# Designing a minibinder for a DUF1492 protein

The target is a DUF1492 domain-containing protein from Lachnospiraceae.

Target sequence: MDKNQIKQWLLRYRDGKKDVRRLEEELEELDEMQKNVRGVRYSDMPRGGRKKTDLSDYIVEIEKTQEKICAARYQRIKVFQEVKEAIEQLPTATEREVMSYRYLRLMEWEKISGKIDIDLRQIYRIHDKALKSIEKILKVVIECHH

Starting binder sequence: SDRERRREEFKAELQRLLREFSREVREILRNIDPSESYEEILEKIRRVNRRFRERIHEAVAPYREELKRSQ

In silico complex, binder last:
């Protein structure tokens, strides 16, 4: 894996947050639609297949969205554990701290610099060193599970 | 009228069931235990939704039959 691929692997935790939020908003909209059911549901009486289908379609959409949320939340938990486990294997406390703030706490570089009182140039150098260490860590993990 | 009252009772029951089962699934989604497999968690959600569908069918069937006789 090159340096950019390792960064992408680490960013999987951040990237999953947007997906979970979007799906939860979708479920919220479906829940809001069911509240409106009481105002329109005379038309759901058996007058043809369409009204019966509309109720069934609504239930199917809720269930589909619930299962997507389950997959997204489960994946985010697993990704957090994988990223955390790799960071915990870094050889120095400073590398573990910088990488935890960046990839688990999702902090901006400038905020990390202020928090641990290390200038940005040194933080980038620590980050580059940590990426090389994580490449080696991931290489061992992949070879053991093959 | 009796027909209007039955319709309101049916709608209220559907609303109650939707709320009850949505709450149960949300609790599962909030408390995902990563020591369980994905399939185990998904099956918990599917069991809740199967009970929900059974309760919906139980509520719908007698109401539909009453409407047919009222025609």
């Amino acid at each position: 894996m090159d340096k950019n691929q390792i960064k992408q692997w680490l960013l999987r935790y951040r990237d999953g947050k947007k997906d979970v939020r979007r799906l939860e908003e979708e479920l919220e909209e479906l829940d809001e639609m069911q509240k409106n059911v009481r105002g329109v549901r005379y038309s759901d009486m058996p007058r043809g297949g369409r009204k019966k289908t509309d109720l069934s379609d609504y239930i199917v959409e809720i269930e589909k969205t619930q299962e997507k949320i389950c997959a997204a939340r489960y994946q985010r938990i697993k990704v957090f554990q994988e990223v955390k486990e790799a960071i915990e294997q870094l050889p120095t406390a400073t590398e573990r701290e910088v990488m935890s703030y960046r990839y688990l706490r999702l902090m901006e570089w400038e905020k990390i610099s202020g928090k641990i009182d290390i200038d940005l140039r040194q933080i980038y150098r620590i980050h580059d060193k940590a990426l090389k260490s994580i490449e080696k860590i991931l290489k061992v993990v992949i070879e053991c599970h093959h | 009228s009796d027909r209007e009252r039955r319709r309101e009772e049916f709608k209220a029951e559907l609303q109650r069931l939707l709320r009850e089962f949505s709450r149960e699934v949300r609790e599962i989604l909030r408390n995902i235990d990563p020591s369980e497999s994905y399939e185990e968690i998904l099956e918990k959600i599917r069991r809740v939704n199967r009970r929900f569908r059974e309760r919906i069918h139980e509520a719908v069937a007698p109401y539909r039959e009453e409407l047919k006789r009222s025609q």

Every structure and binding outcome here is a computational prediction, and none comes from a laboratory assay.

## 1. L29M + I41V

With L29M + I41V, predicted binding is much weaker than for the starting binder, which remains the working design. L29, on the binder's first helix, originally rests against target I69 and C70, while I41, on its second helix, meets target C70 and Y74. Neither the flexible methionine nor the shorter valine keeps a lasting contact. The binder shifts, and its N49 loses a hydrogen bond to target Q66. Loosened packing around target C70 is a likely cause, though either edit could be responsible.

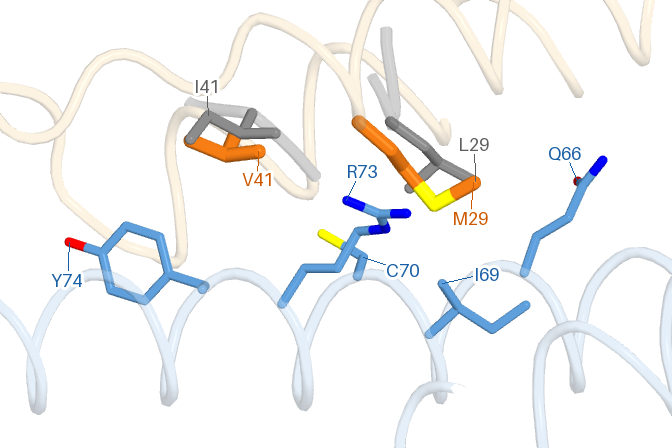
L29M + I41V, with old side chains in gray, new ones in orange, and target residues including I69, C70 and Y74 in blue. Only one of the repeated predictions is pictured each time, with dashes for its possible hydrogen bonds; some don't hold up in repeat predictions, and the text doesn't count them.

## 2. V25Q + R46T

Predicted binding falls sharply with V25Q + R46T. In the working design, binder V25 lies against target Q66, and binder R46 forms a salt bridge with target E67. The variant docks differently, with Q25 against target R73 and T46 hydrogen-bonded to target Y74. Making a nonpolar contact polar, removing a charge pair, or both may undermine the original arrangement.

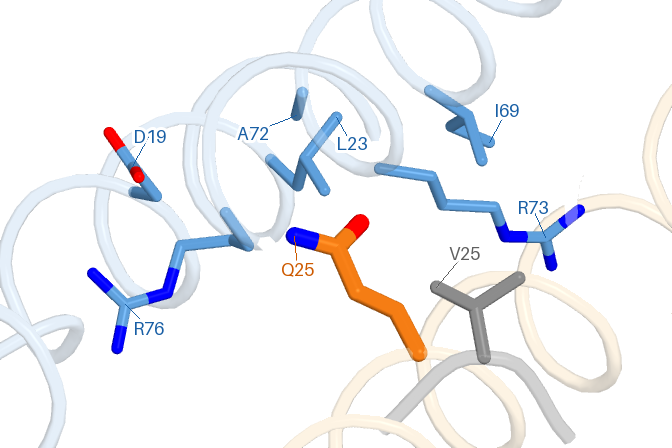
V25Q near target I69, A72 and R73, with the old binder overlaid on the new pose.

## 3. I45A + R64W

The variant I45A + R64W is predicted to bind far more weakly. On the binder's second helix, I45 reaches target C70, which the small alanine no longer does. Farther along, tryptophan trades the arginine's contact with target P46 for Y42 and M45. The binder moves, and its E36 loses a backbone hydrogen bond to target Y74. Alanine may leave a gap, but the bulky tryptophan could also drive the shift.

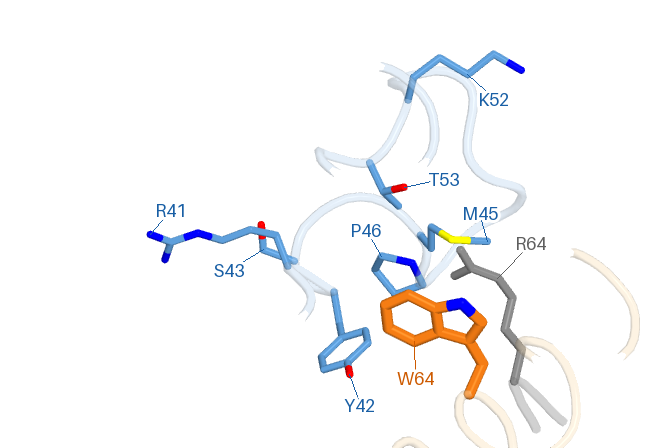
R64W beside target Y42, M45 and P46.

## 4. Y38R + Y63V

Y38R + Y63V leaves predicted binding about the same and is not kept. Binder Y38, early in the second helix, covers target C70, A71 and Y74. Arginine still lies against A71 and Y74, probably using its long hydrocarbon stem, and binder L42 picks up C70. Valine at binder position 63 gives up the contact with target M45. Neither tyrosine appears essential.

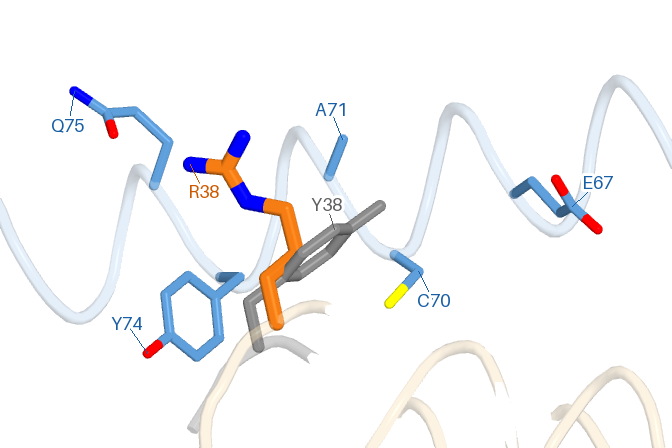
Y38R with target C70, A71 and Y74.

## 5. E4K + E8I

There is no appreciable change in predicted binding with E4K + E8I, so the working design stands. Both positions lie early in the binder's first helix and make no consistent target contact before or after, which may explain why even a charge reversal is tolerated. Binder Q15 gains a hydrogen bond to the backbone of target K35, without evident benefit.

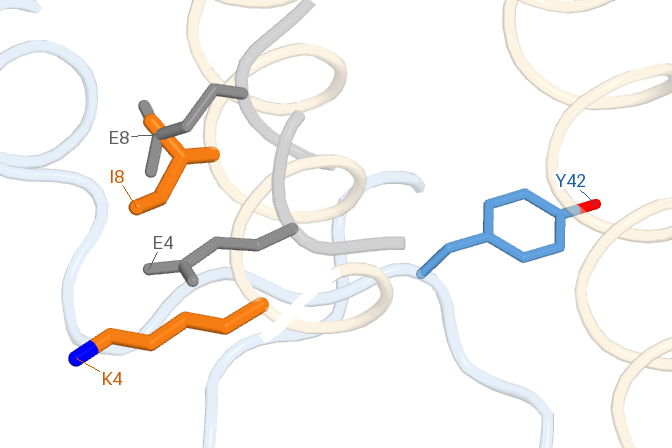
E4K + E8I, shown with target Y42.

## 6. Y38M + R46K

Predicted binding holds level with Y38M + R46K, and neither edit is adopted. Methionine preserves packing against target A71 and Y74, while binder L42 again takes up target C70. Lysine retains the positive charge at binder position 46 but only grazes target E67. The original salt bridge thus seems dispensable here, so its loss alone is unlikely to explain variant 2.

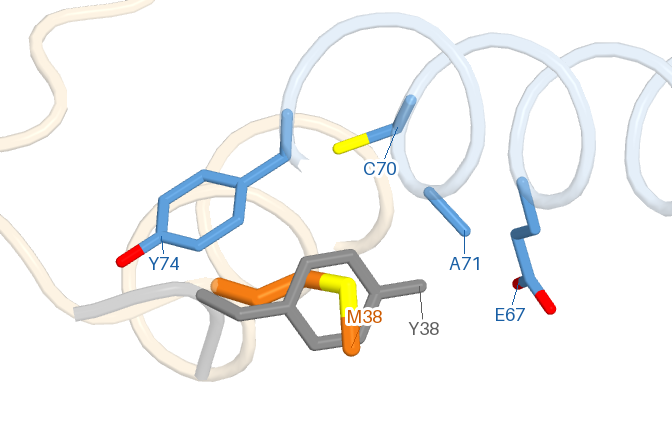
Y38M near target C70, A71 and Y74.

## 7. E4D + L29F

E4D + L29F weakens predicted binding. Binder position 4 remains out of contact, making position 29 the likelier cause. Phenylalanine keeps leucine's contacts with target I69 and C70 and extends to Q66 and R73, but the salt bridge between binder R26 and target D31 disappears. A large ring can touch more of a target and still disturb the fit nearby, as may happen here.

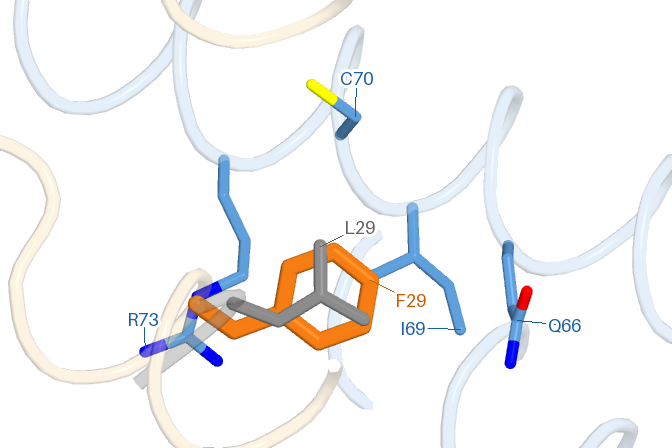
L29F among target Q66, I69, C70 and R73.

## 8. K11H + P34V

For K11H + P34V, predicted binding is essentially unchanged. Binder K11, on the first helix, only brushes the target, whereas histidine settles against target V37 and R38 and hydrogen-bonds to Y42. In the binder's loop, valine touches target Y74, I77 and K78 but lacks the backbone hydrogen bond to K78 seen with proline. The added contacts bring no net gain, and the starting binder is still the working design.

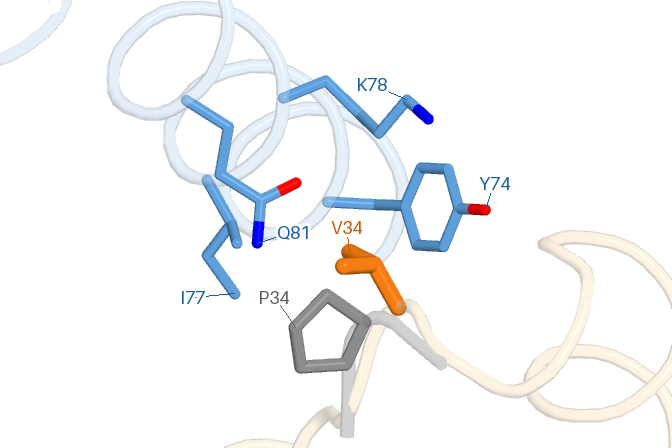
P34V beside target Y74, I77 and K78.

## 9. I32W + I41R

Much weaker predicted binding follows from I32W + I41R. Beforehand, binder I32 in the loop sits against target R73 and I77, and binder I41 against target C70 and Y74. The variant cannot be placed reliably on the target, so its contacts are unknown. A bulky ring and a long, charged side chain may be too much for this patch to accommodate.

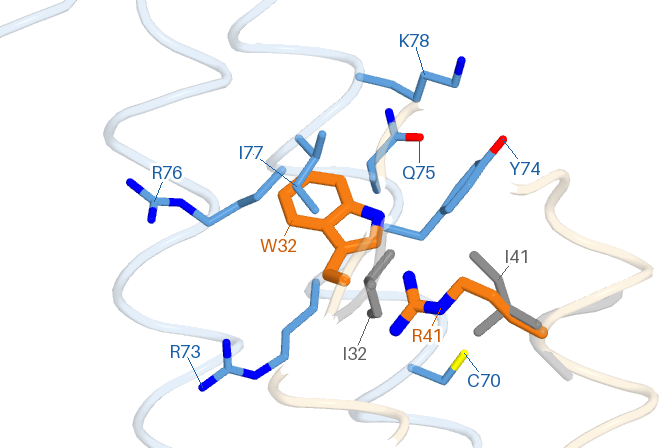
I32W + I41R overlaid on the earlier design's pose, near target C70, R73, Y74 and I77.

## 10. R7Q + Y38D

R7Q + Y38D makes predicted binding far weaker. The binder adopts another pose: D38 leaves the tyrosine's site on target C70, A71 and Y74 and merely skims target Y42. Binder position 7, formerly at the edge of target Y42, now meets target K78 and Q81. Since arginine and methionine are tolerated at position 38, the short, negative aspartate may be unable to cover that largely nonpolar surface, although R7Q could contribute.

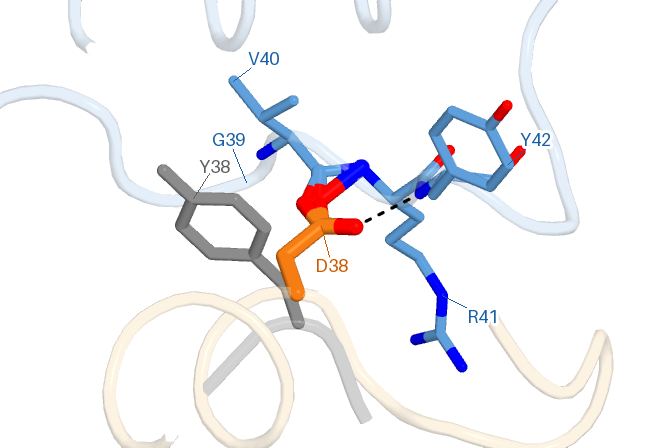
Y38D near target V40, R41 and Y42, with the old binder overlaid on the new pose.

## 11. E9A + S37P

Predicted binding is stronger with E9A + S37P, and this variant becomes the working design. The edited residues' own contacts do not explain the gain: binder position 9 stays off the target, and position 37 only brushes target Y74 either way.

The binder does shift. Its F10 now rests on target V40, its K11 hydrogen-bonds to the backbone of target V37, and its Q15 hydrogen-bonds to target Q34. Meanwhile, binder R26 loses its salt bridge with target D31, and binder I41 leaves target C70. Alanine favors helices and proline restricts a loop, so either edit may act through the binder's shape.

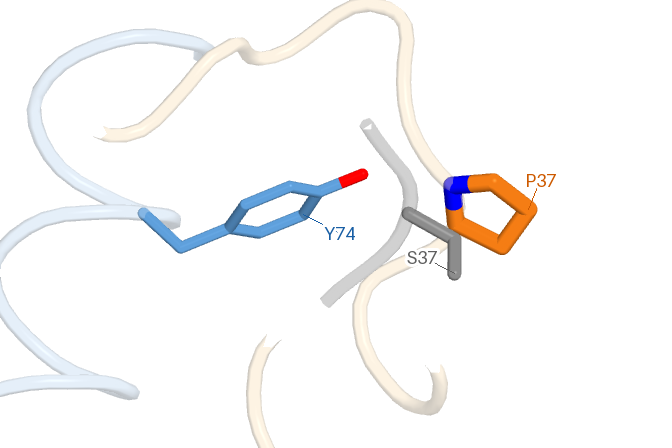
S37P next to target Y74.

## 12. I32L + N49H

Against the new working design, I32L + N49H gives similar predicted binding and is set aside. Leucine reproduces isoleucine's contacts with target R73 and I77. On the binder's second helix, histidine keeps asparagine's contact with target E63 and hydrogen bond to target Q66, and also reaches target E67. Both replacements appear to do the jobs of the originals.

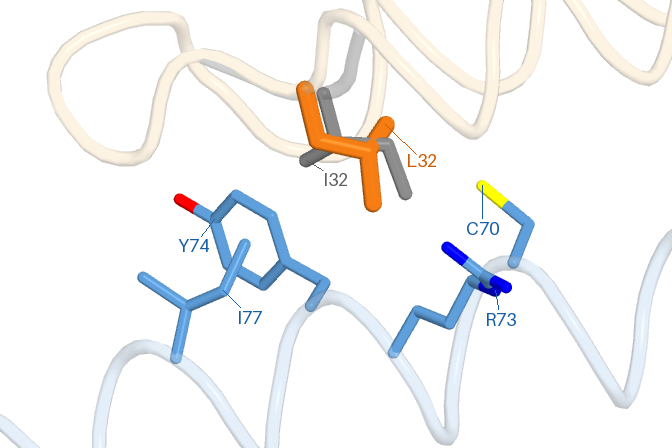
I32L with target R73, Y74 and I77.

## 13. Y38W + L42I

Y38W + L42I makes little difference to predicted binding, and the working design is retained. Tryptophan covers target C70, A71 and Y74 just as tyrosine does, so the larger ring finds no new partner. One helical turn along, isoleucine keeps leucine's contact with target E67 and adds C70. Binder E36 loses its backbone hydrogen bond to target Y74, with no net penalty apparent.

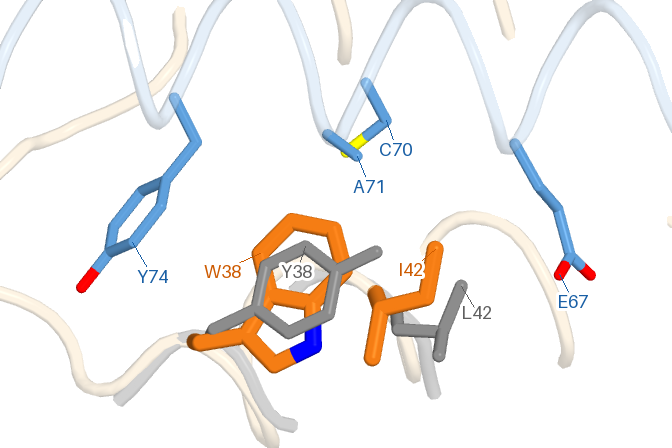
Y38W + L42I alongside target E67, C70, A71 and Y74.

## 14. L29K + I45V

Predicted binding is about as strong with L29K + I45V as without, and the pair is not carried forward. Lysine maintains leucine's packing against target I69 and C70, reaches R73 and hydrogen-bonds to Q66. Its hydrocarbon stem plausibly stands in for leucine while its tip finds a polar partner. Valine at binder position 45 still touches target C70, unlike alanine in variant 3.

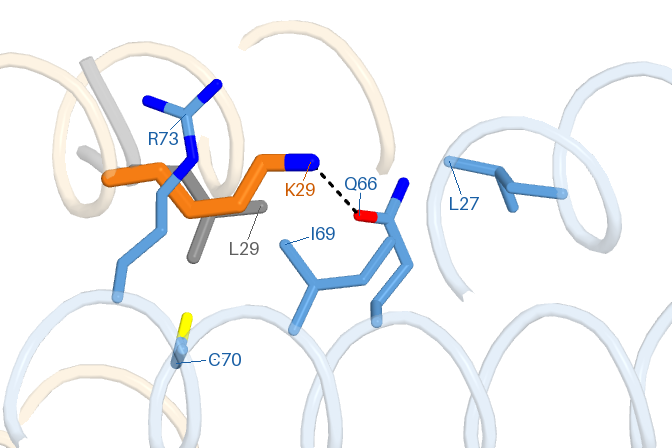
L29K among target Q66, I69, C70 and R73.

## 15. V25I + I32V

V25I + I32V produces a large drop in predicted binding. Binder position 25 still lies against target Q66, while position 32 keeps target I77 but exchanges R73 for Y74. Elsewhere, binder Q15 loses its hydrogen bonding to target Q34, and binder L18 separates from target I62, although binder R26 regains its salt bridge with target D31. Small changes in side-chain size may disturb the seating of the whole first helix, but the two edits cannot be told apart here.

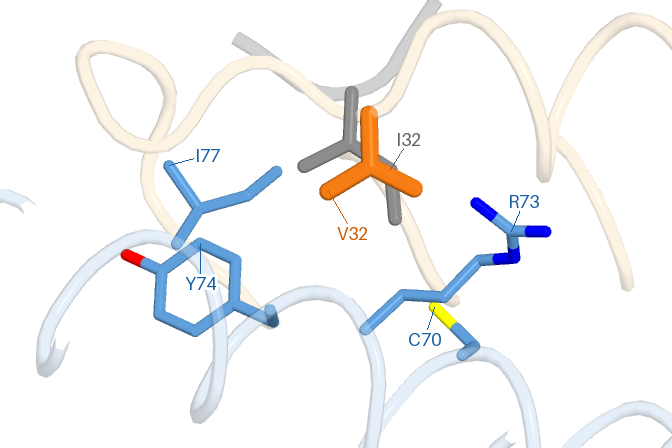
I32V near target R73, Y74 and I77.

## 16. P34Y + I41T

P34Y + I41T strengthens predicted binding, and both edits join the working design. In the binder's loop, proline touches target I77 and makes a backbone hydrogen bond to target K78. Tyrosine gives up that bond and spreads over target R73, Y74 and I77, while binder I32 lets go of I77.

At binder position 41, isoleucine touches only target Y74, whereas threonine also reaches target C70 and hydrogen-bonds to Y74. A tyrosine offers both a ring and a hydroxyl, so surrounding target Y74 with aromatic and polar partners may suit it. Neither edit is tested alone, so the gain belongs to the pair.

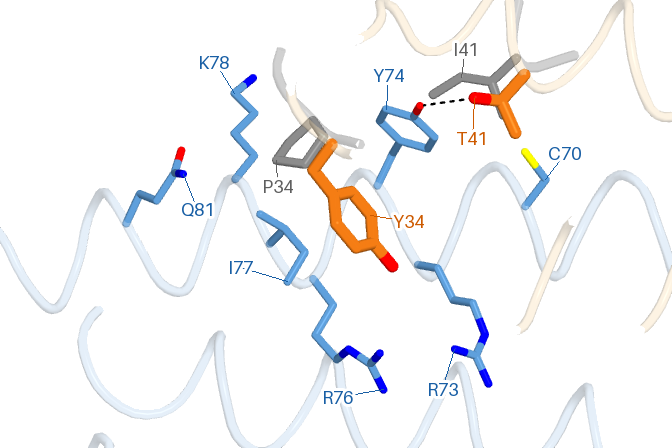
P34Y + I41T around target C70, R73, Y74 and I77.

## 17. E36N + Y38L

With E36N + Y38L, predicted binding hardly moves, and the working design stays as it is. Binder loop position 36 hydrogen-bonds to target Y74 through its backbone both before and after, which probably makes the side chain less important. Leucine at binder position 38 retains contact with target C70, A71 and Y74, again suggesting that no aromatic ring is needed there.

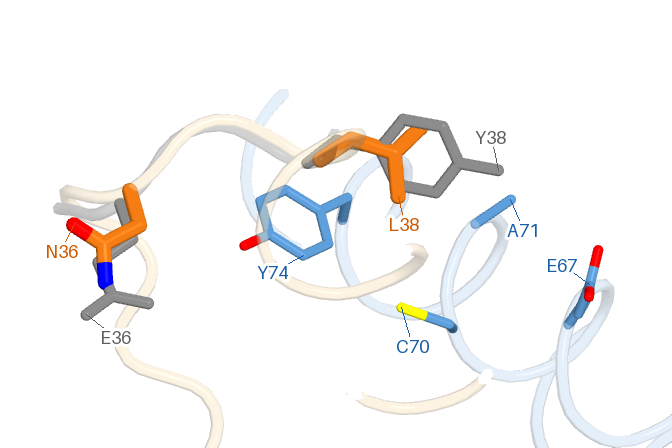
E36N + Y38L with target C70, A71 and Y74.

## 18. V25Y + P37K

The variant V25Y + P37K has weaker predicted binding and is dropped. Tyrosine keeps valine's contact with target Q66, adds target L27 and I62, and hydrogen-bonds to target D31. However, binder K11 and Q15 lose their hydrogen bonds to the target backbone at V37 and Q34. Lysine, like proline, only grazes target Y74. The large ring may displace the first helix, or removing proline may loosen the loop.

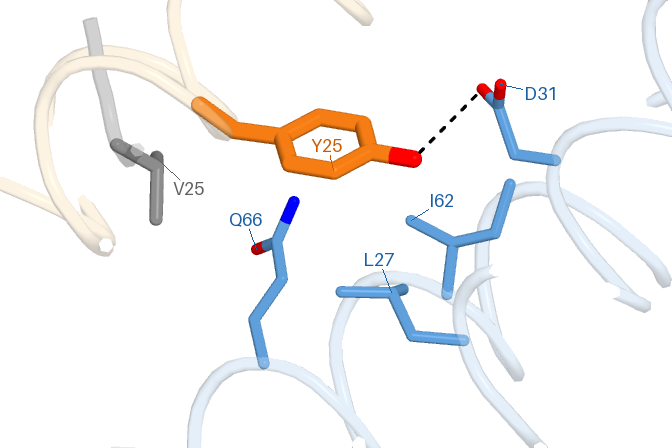
V25Y among target L27, D31, I62 and Q66.

## What the predictions favor for this target

The best design is variant 16, which carries E9A + P34Y + S37P + I41T. Its predicted binding is much stronger than that of the starting binder, and its interface is modelled with confidence.

Final binder sequence: SDRERRREAFKAELQRLLREFSREVREILRNIDYSEPYEETLEKIRRVNRRFRERIHEAVAPYREELKRSQ

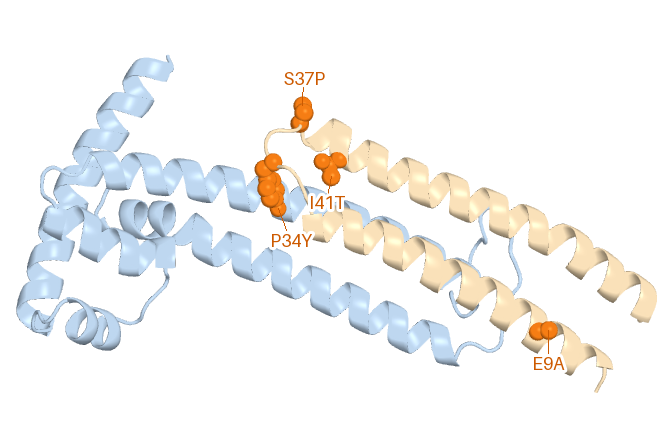
The final complex, with the target in pale blue, the binder in pale orange, and the side chains of E9A + P34Y + S37P + I41T as orange spheres.

The predictions favor a binder that closely surrounds target C70, R73, Y74 and I77. Because all edits come in pairs, preferences at single positions are inferences. An aromatic residue at binder position 34 together with a small hydrogen-bonding residue at 41 is favored, as is proline at 37 together with alanine at 9. Binder position 32 suits isoleucine or leucine, 29 accepts leucine or lysine, and 45 accepts isoleucine or valine. Position 38 is permissive, provided its side chain can cover target A71 and Y74.

On the binder's first helix, the favored arrangement has F10 against target V40, K11 and Q15 hydrogen-bonded to target V37 and Q34, and nonpolar L14 and L18 against target L55, I59 and I62. Valine is best retained at binder position 25, since every variant with a larger residue there has weaker predicted binding. On the second helix, asparagine or histidine at 49 supplies a hydrogen bond to target Q66. Binder R46 and R53 complement target E67 and E63, though lysine is tolerated at 46.

The predictions argue against binder aspartate at 38, alanine at 45, threonine at 46, methionine or phenylalanine at 29, tryptophan or valine at 32, and valine or arginine at 41, at least in the pairs tried. They favor side chains that fit their own site while leaving both helices seated over those that merely touch more of the target.